Engineer: A phenylalanine sits amid the glutamates of one helix in our target, a RimJ/RimL family protein N-acetyltransferase from Eubacteriales.

The target sequence is: MKLEKFSDKDKGLYKELVFNEEAMKMNLGRAFTKEEAEMFFQAVLEQNAEEGVLGFYKVCVSDSGEDEFIGMGALNDNEEFGAVEIEYMLLPKFWNRGLGTELAKILIAMSKDSGYERVVAITDPDNTYSKKILAKEGFSLAKEYVNDDGEPAELYMM

The starting minibinder is: MTEEEIEERKRRVERLMEELMEELEENGGLSPRRRRFLYRLLDFFYRYSEWLSDQLDRRRRRRAR

The two are predicted to dock like this:
């Protein structure tokens, strides 16, 4: 599995992911509109131009000499907890193959170069897939966002 | 980016944020997941807008020198 920061050449792969209704609905609630996708990608490019491990990553697997794009990983600041936040999202065809677990392990290992001692992940309470991955990697539930206008989210920490 | 390009991008981000705020204010039962997504996206664009403002300020200082 290979991770490389998104660059301008990767816009097509990025769009394949963020316009996929199934992937986006399960992780973020809906697919991006065209303008949302464009502006988010520009912000990604600017963040990725900074030195260090923080940023947004194109995720590929190499099976027979060709790289196949499978999704996105990210390492970002979480100011509330003084931690690095890991995020990941795979195209639906790659779900339930252990690839999400492999990606999470890589992101955790990369987080050690971030300058933060703690790693956090935020997931929907109903996302059983993500919660199984986090549990396998030694995350524990640290905070629930159930009090705020019906925003059910769980923050996991290791 | 030129100053003009930064200013244009900032306007586009601000319009996106207004549209997201309108979506949040719509009656009709946004799911908790949809509402959370919209708040996170707003926060992301707010921080990007602040970054653009900082870039604009830096460029204006360089020209003044």
């Amino acid at each position: 599995m290979k991770l490389e920061k998104f660059s301008d050449k990767d816009k097509g792969l990025y769009k394949e992911l963020v316009f996929n209704e199934e992937a986006m609905k399960m992780n973020l609630g809906r697919a991006f509109t065209k303008e949302e996708a464009e502006m988010f990608f520009q912000a990604v490019l600017e963040q990725n131009a900074e030195e260090g491990v923080l940023g947004f990553y194109k995720v590929c697997v190499s099976d027979s000499g060709e790289d196949e794009f499978i999704g996105m990983g990210a390492l970002n600041d979480n100011e509330e907890f003084g931690a690095v936040e890991i995020e990941y999202m795979l195209l639906p065809k790659f779900w339930n193959r252990g690839l999400g677990t492999e990606l999470a392990k890589i992101l955790i290992a990369m987080s050690k170069d971030s300058g933060y001692e703690r790693v956090v992940a935020i997931t929907d309470p109903d996302n059983t897939y993500s919660k199984k991955i986090l549990a396998k990697e030694g995350f524990s539930l640290a905070k629930e966002y159930v009090n705020d206008d019906g925003e059910p989210a769980e923050l996991y920490m290791m | 980016m030129t100053e003009e390009e930064i200013e244009e991008r900032k306007r586009r981000v601000e319009r996106l944020m207004e549209e997201l705020m309108e979506e949040l204010e719509e009656n009709g039962g946004l799911s908790p997941r949809r509402r959370r997504f919209l708040y996170r996206l707003l926060d992301f664009f707010y921080r990007y807008s602040e970054w653009l403002s900082d870039q604009l300020d830096r460029r204006r200082r360089r020209r003044a020198r």

Analyst: That is target Phe40, which the binder's second helix covers while its first lies along target Met39. The structures here are models, so every effect on binding is computed, not measured.

Engineer: What does p.Arg12Tyr do in the binder's first helix?

Analyst: Predicted binding is greatly reduced. Tyrosine still touches target Glu35 and Met39, but cannot replace arginine's salt bridge to Glu35, the likely cost.

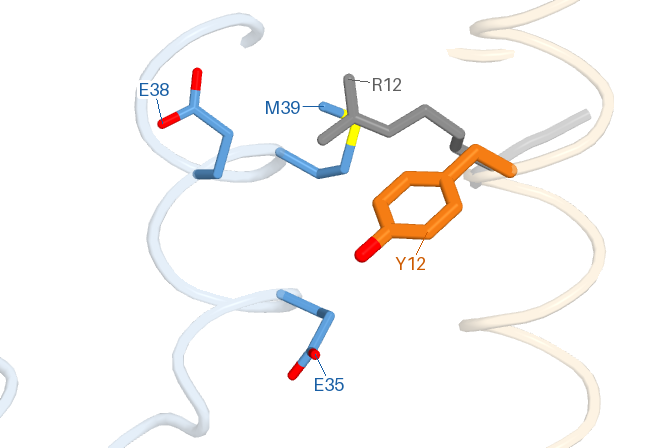
p.Arg12Tyr by target Glu35 and Met39, with the old side chain gray, the new one orange and target residues blue. Only one of the repeated predictions is pictured each time, with dashes for its possible hydrogen bonds; the text follows the consensus of the predictions, so the two can differ.

Engineer: And p.Arg33His, in the second helix?

Analyst: Computed binding goes up, making this the best design so far. Histidine trades a salt bridge to target Asp124 for hydrogen bonds to Asp124 and Asn27. Binder Arg36 gains a salt bridge to target Glu85, and binder Arg34 leaves the like-charged target Arg30, so the neighbours may share the credit.

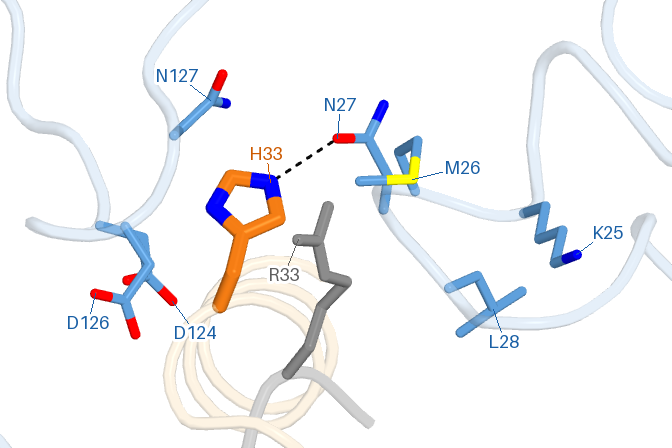
p.Arg33His by target Met26, Asn27 and Asp124.

Engineer: With His33 kept, what about p.Phe37Asn?

Analyst: Predicted binding is unchanged, so Phe37 stays. The ring rests against target Asn27 and Leu28; asparagine loses Leu28 but hydrogen-bonds to Asn27's backbone, perhaps an even trade.

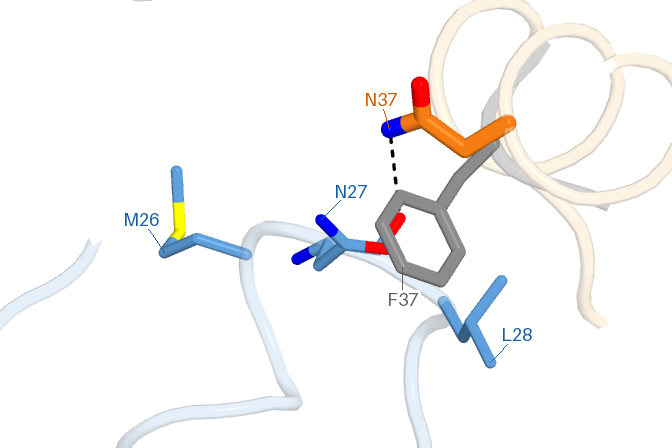
p.Phe37Asn by target Asn27 and Leu28.

Engineer: Suppose we combine p.His33Phe and p.Arg35Asn.

Analyst: That is expected to hurt. Phenylalanine lacks histidine's polar ring atoms, and the bond to target Asn27 goes. Asparagine loses arginine's salt bridge to target Glu151. Either could be responsible.

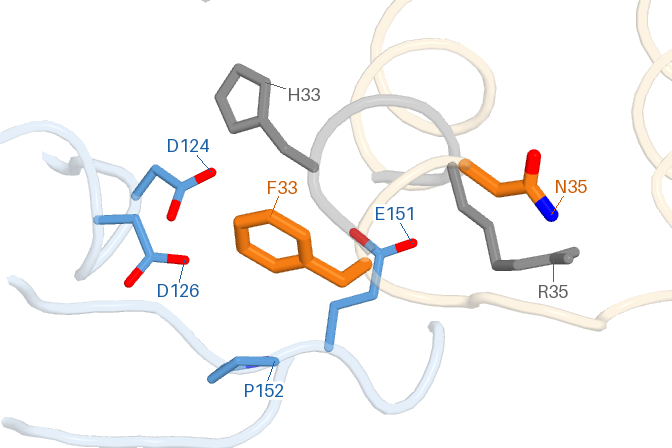
p.His33Phe and p.Arg35Asn by target Asp124 and Glu151, with the old binder overlaid on the new pose.

Engineer: How does p.Arg40Lys fare with p.Phe45Leu?

Analyst: Predicted binding is improved, and both carry forward. Lysine keeps the salt bridges to target Glu85 and Glu87. Leucine gives up target Met39 but holds Phe40, which binder Leu20 now reaches too. The smaller side chains may let the helices settle closer, though neither mutation is isolated.

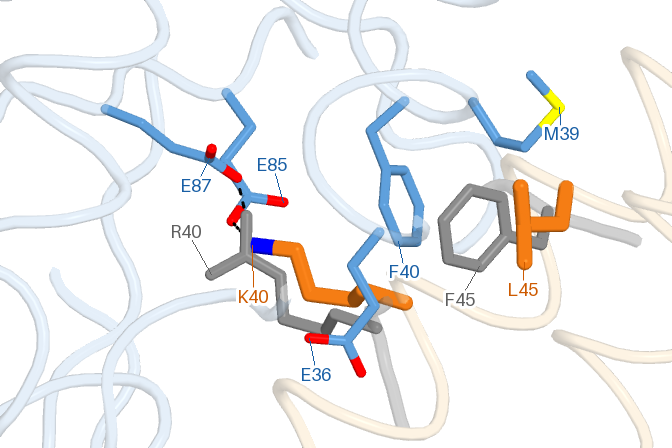
p.Arg40Lys and p.Phe45Leu by target Met39, Phe40, Glu85 and Glu87.

Engineer: What about p.Glu23Gln plus p.Leu41Val?

Analyst: Computed binding goes down sharply. Glutamine reduces a salt bridge with target Arg30 to a hydrogen bond. Valine, shorter than leucine, keeps target Phe40 but misses Leu28 and Phe32. Both charge pairing and hydrophobic reach may matter.

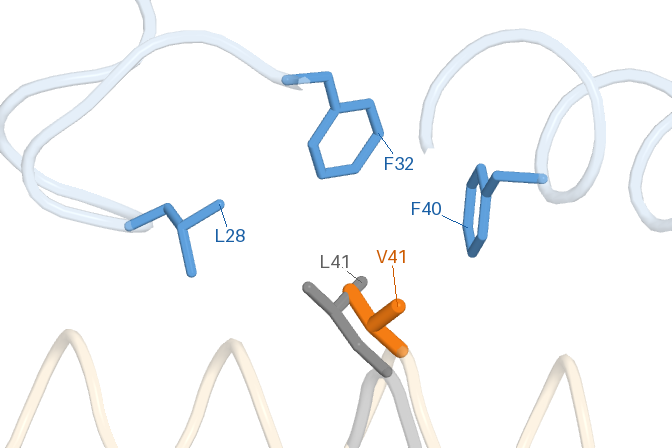
p.Leu41Val by target Leu28, Phe32 and Phe40.

Engineer: And p.Glu23Arg with p.His33Asp?

Analyst: This mutant is predicted to be very harmful. Arg23 now faces target Arg30, and Asp33 sits by target Asp124. New hydrogen bonds form, but repulsion between like charges probably outweighs them.

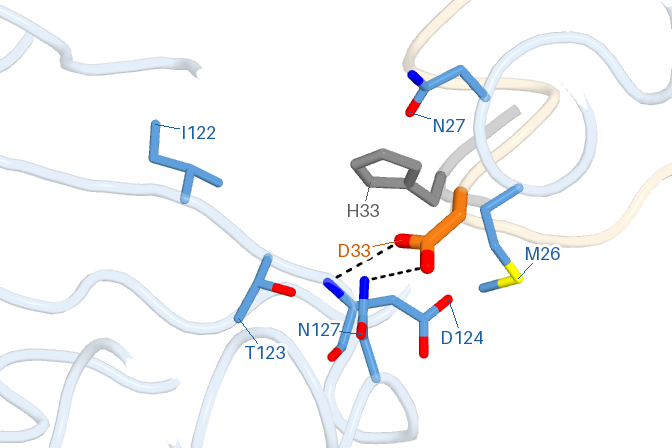
p.His33Asp by target Asn27, Asp124 and Asn127.

Engineer: What happens with p.Arg35Tyr and p.Trp51Asn?

Analyst: The pair is predicted to be harmless, though it isn't kept. Tyrosine drops a salt bridge to target Asp149, while asparagine preserves tryptophan's hydrogen bond to target Glu46. Neither that bridge nor the large indole ring seems essential.

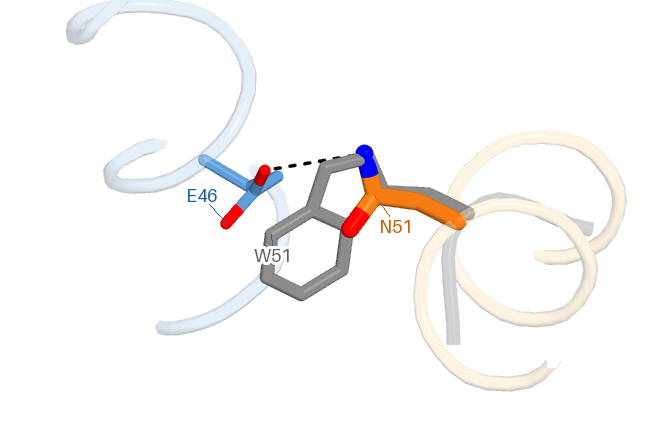
p.Trp51Asn by target Glu46.

Engineer: Take p.Arg36Ile together with p.Leu45Thr.

Analyst: They are predicted to diminish binding greatly, and the binder cannot be placed reliably. Arg36 pairs with target Glu85 and leans on Ile122; Leu45 covers target Phe40. Removing that charge while putting a small polar residue by the ring plausibly undermines both spots.

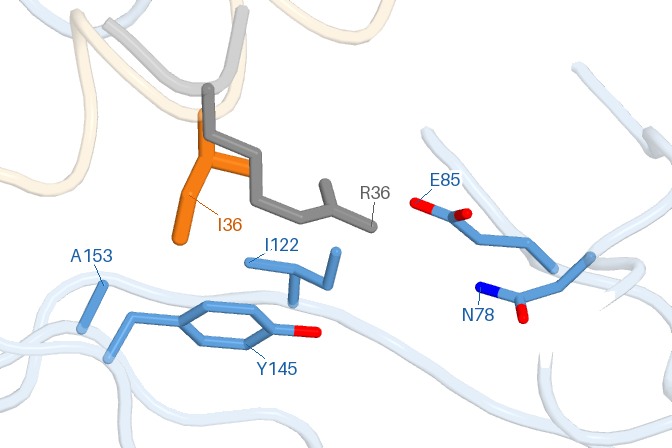
p.Arg36Ile by target Glu85 and Ile122.

Engineer: Does p.Val13Ile with p.Phe44Tyr change much?

Analyst: Predicted binding is reduced. Isoleucine only grazes target Met39, where valine sits snugly. Tyrosine hydrogen-bonds to target Asn76 and keeps Phe56, but loses Phe40, Ala43, Val44 and Gln47. Its hydroxyl may draw the ring out of that largely hydrophobic pocket.

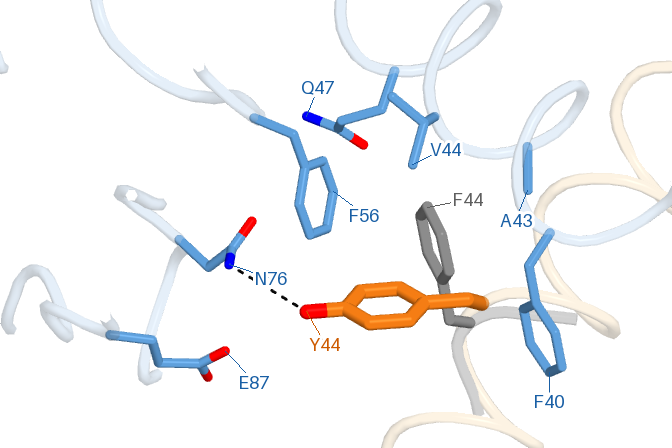
p.Phe44Tyr by target Phe40, Phe56 and Asn76.

Engineer: How about p.Arg35Asn and p.Tyr48Asn?

Analyst: Computed binding goes down. Asn35 loses the bridge to target Asp149. Asn48 hydrogen-bonds to target Glu46 and keeps Ala43, but no longer reaches Gln42. Since an earlier mutant tolerates losing that bridge, the missing ring is a suspect, although both Asn35 mutants fare worse.

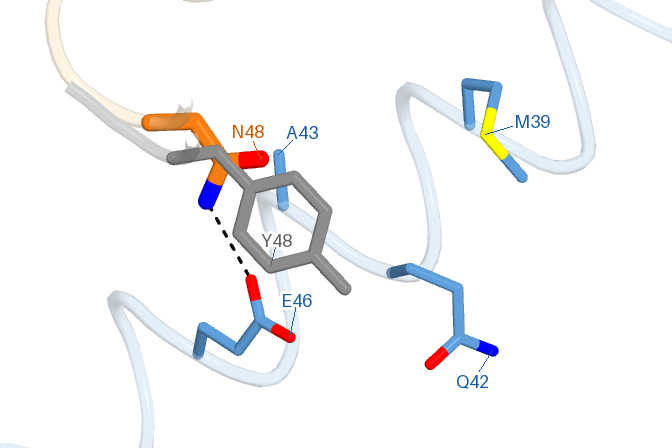
p.Tyr48Asn by target Gln42, Ala43 and Glu46.

Engineer: And p.Arg36Gln alongside p.Tyr48Phe?

Analyst: These are expected to hurt badly, with no dependable bound arrangement. Glutamine cannot form Arg36's salt bridge to target Glu85, and phenylalanine removes a hydroxyl near target Gln42 and Glu46. The lost charge seems likelier to matter, but that is an inference.

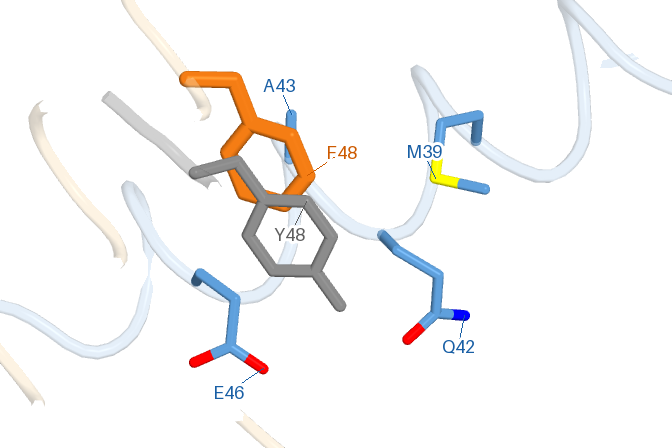
p.Tyr48Phe by target Gln42, Ala43 and Glu46.

Engineer: What follows from p.Phe37Asp plus p.Leu45Asn?

Analyst: Predicted binding is severely reduced, and the binder's position becomes uncertain. Polar groups replace hydrophobic ones that meet target Leu28 and Phe40. Position 37 tolerates asparagine, so aspartate's charge or the loss of Leu45 is the more probable cause.

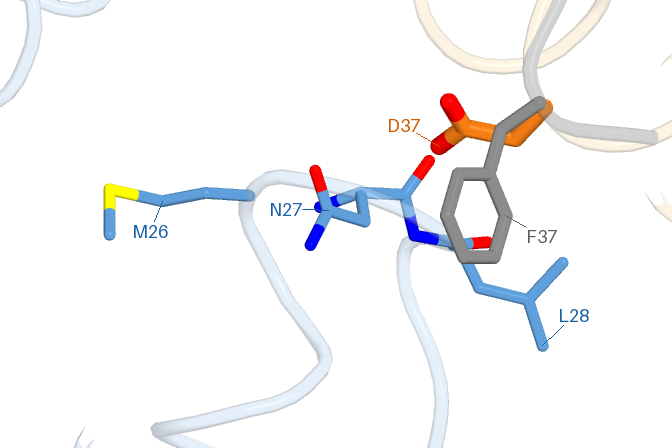
p.Phe37Asp by target Asn27 and Leu28, with the mutant overlaid on the earlier pose.

Engineer: Consider p.Val13Trp with p.Trp51Arg.

Analyst: Computed binding drops steeply, leaving no trustworthy model of the complex. Tryptophan may be too bulky for valine's place against target Met39. Arginine could in principle pair with target Glu46, as tryptophan does by hydrogen bonding, but its effect cannot be separated.

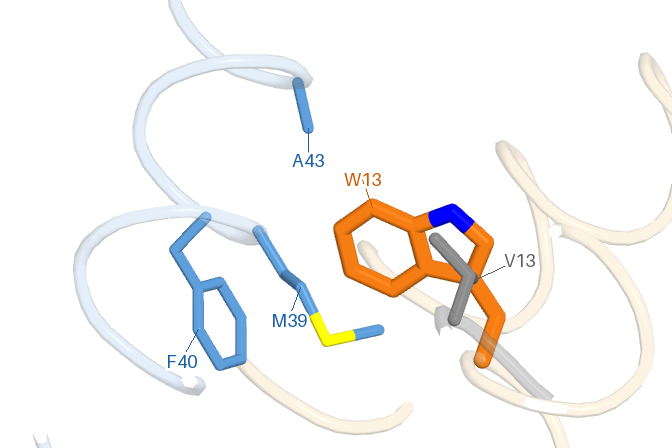
p.Val13Trp by target Met39, Phe40 and Ala43.

Engineer: What of p.Leu16Lys and p.Arg34Glu?

Analyst: They are predicted to be highly harmful, and no convincing docking emerges. Leu16 lies against target Glu36 and Met39, while Arg34 hydrogen-bonds to target Leu28's backbone. Lysine may bury a charge, and glutamate's side chain cannot donate that bond.

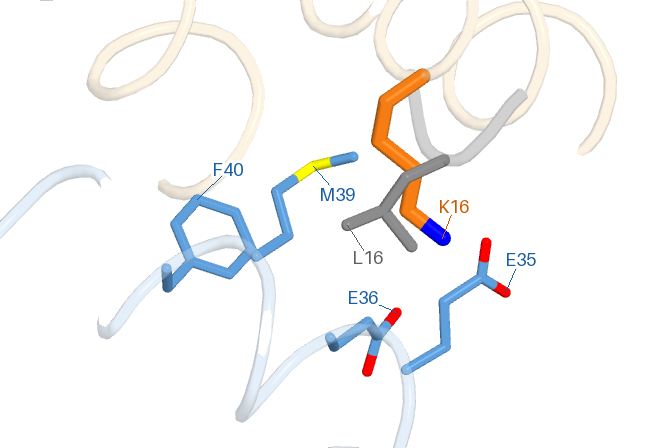
p.Leu16Lys by target Glu36 and Met39.

Engineer: And p.Leu16Val with p.Tyr39Arg?

Analyst: This mutant is predicted to boost binding and becomes the best design so far. Valine keeps target Glu36 and Met39 and adds Glu35. Where tyrosine has no stable partner, Arg39 bridges to target Asp149, and binder Arg35 pairs with target Glu151. Better charge matching may explain the gain, though valine could contribute.

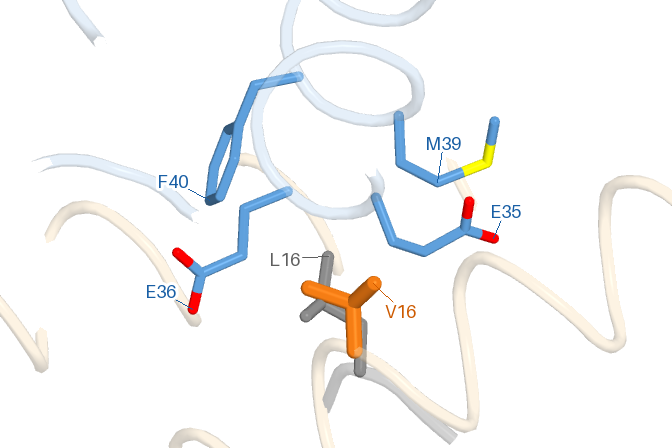
p.Leu16Val by target Glu35, Glu36 and Met39.

Engineer: On that background, what does p.Leu45Trp do?

Analyst: Predicted binding is greatly reduced, with no reliable placement. Leucine fits against target Phe40, and tryptophan probably overcrowds the space, although the starting design accommodates phenylalanine.

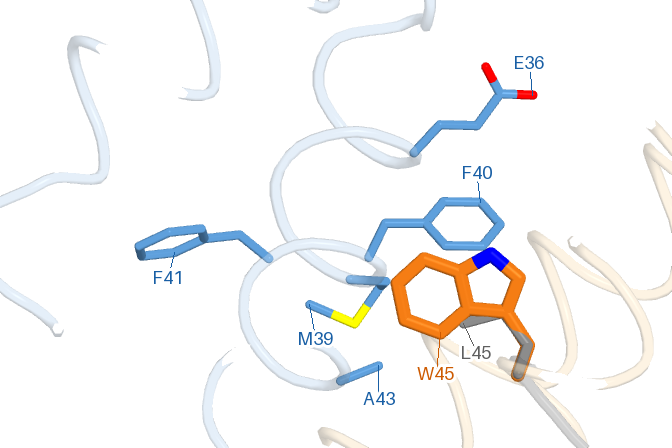
p.Leu45Trp by target Met39 and Phe40, with the mutant overlaid on the earlier pose.

Engineer: What about p.Lys40Glu?

Analyst: Computed binding is about the same, and lysine stays. Salt bridges to target Glu85 and Glu87 give way to like charges close together. The contacts don't explain why that costs so little.

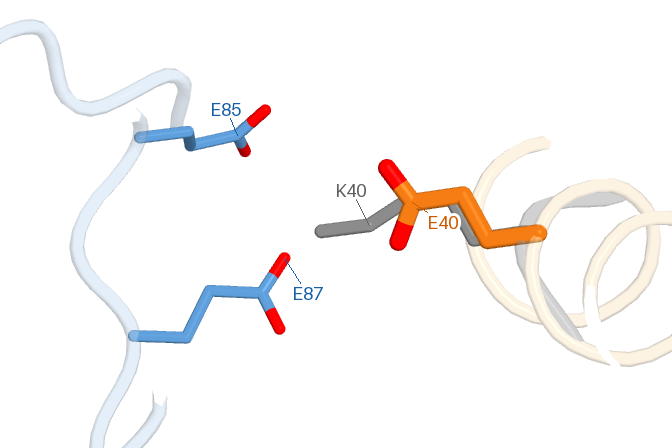
p.Lys40Glu by target Glu85 and Glu87.

Engineer: Which design comes out best overall?

Analyst: The one carrying p.Leu16Val, p.Arg33His, p.Tyr39Arg, p.Arg40Lys and p.Phe45Leu. Its predicted binding is far better than the start's, and its interface is modelled with confidence.

Its sequence is: MTEEEIEERKRRVERVMEELMEELEENGGLSPHRRRFLRKLLDFLYRYSEWLSDQLDRRRRRRAR

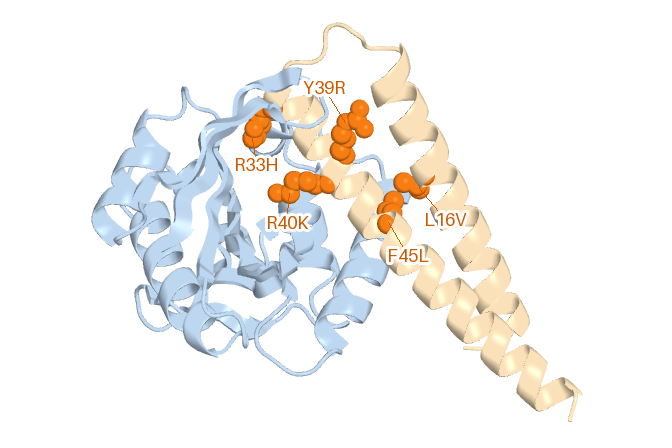
The final complex, with the target pale blue, the binder pale orange and side chains that differ from the start as orange spheres.

Engineer: So what does this target want from a binder?

Analyst: The predictions favor a closely fitted hydrophobic centre: binder Leu41, Phe44 and Leu45 around target Phe40, small Val13 and Val16 against target Met39, and Tyr48 over target Ala43. Around it they favor complementary charges, with binder Arg12, Arg36 and Arg39 meeting target Glu35, Glu85 and Asp149, and binder Glu23 meeting target Arg30. Binder His33 and Arg34 supply hydrogen bonds to target Asn27 and Leu28.

Binder positions 37 and 51 accept asparagine, and position 40 even accepts a charge reversal. Much of the evidence comes from paired mutations, but the predictions argue against tryptophan at 13 or 45, polar residues in the hydrophobic centre, like charges facing the target at 23 or 33, and giving up the arginines at 12 or 36.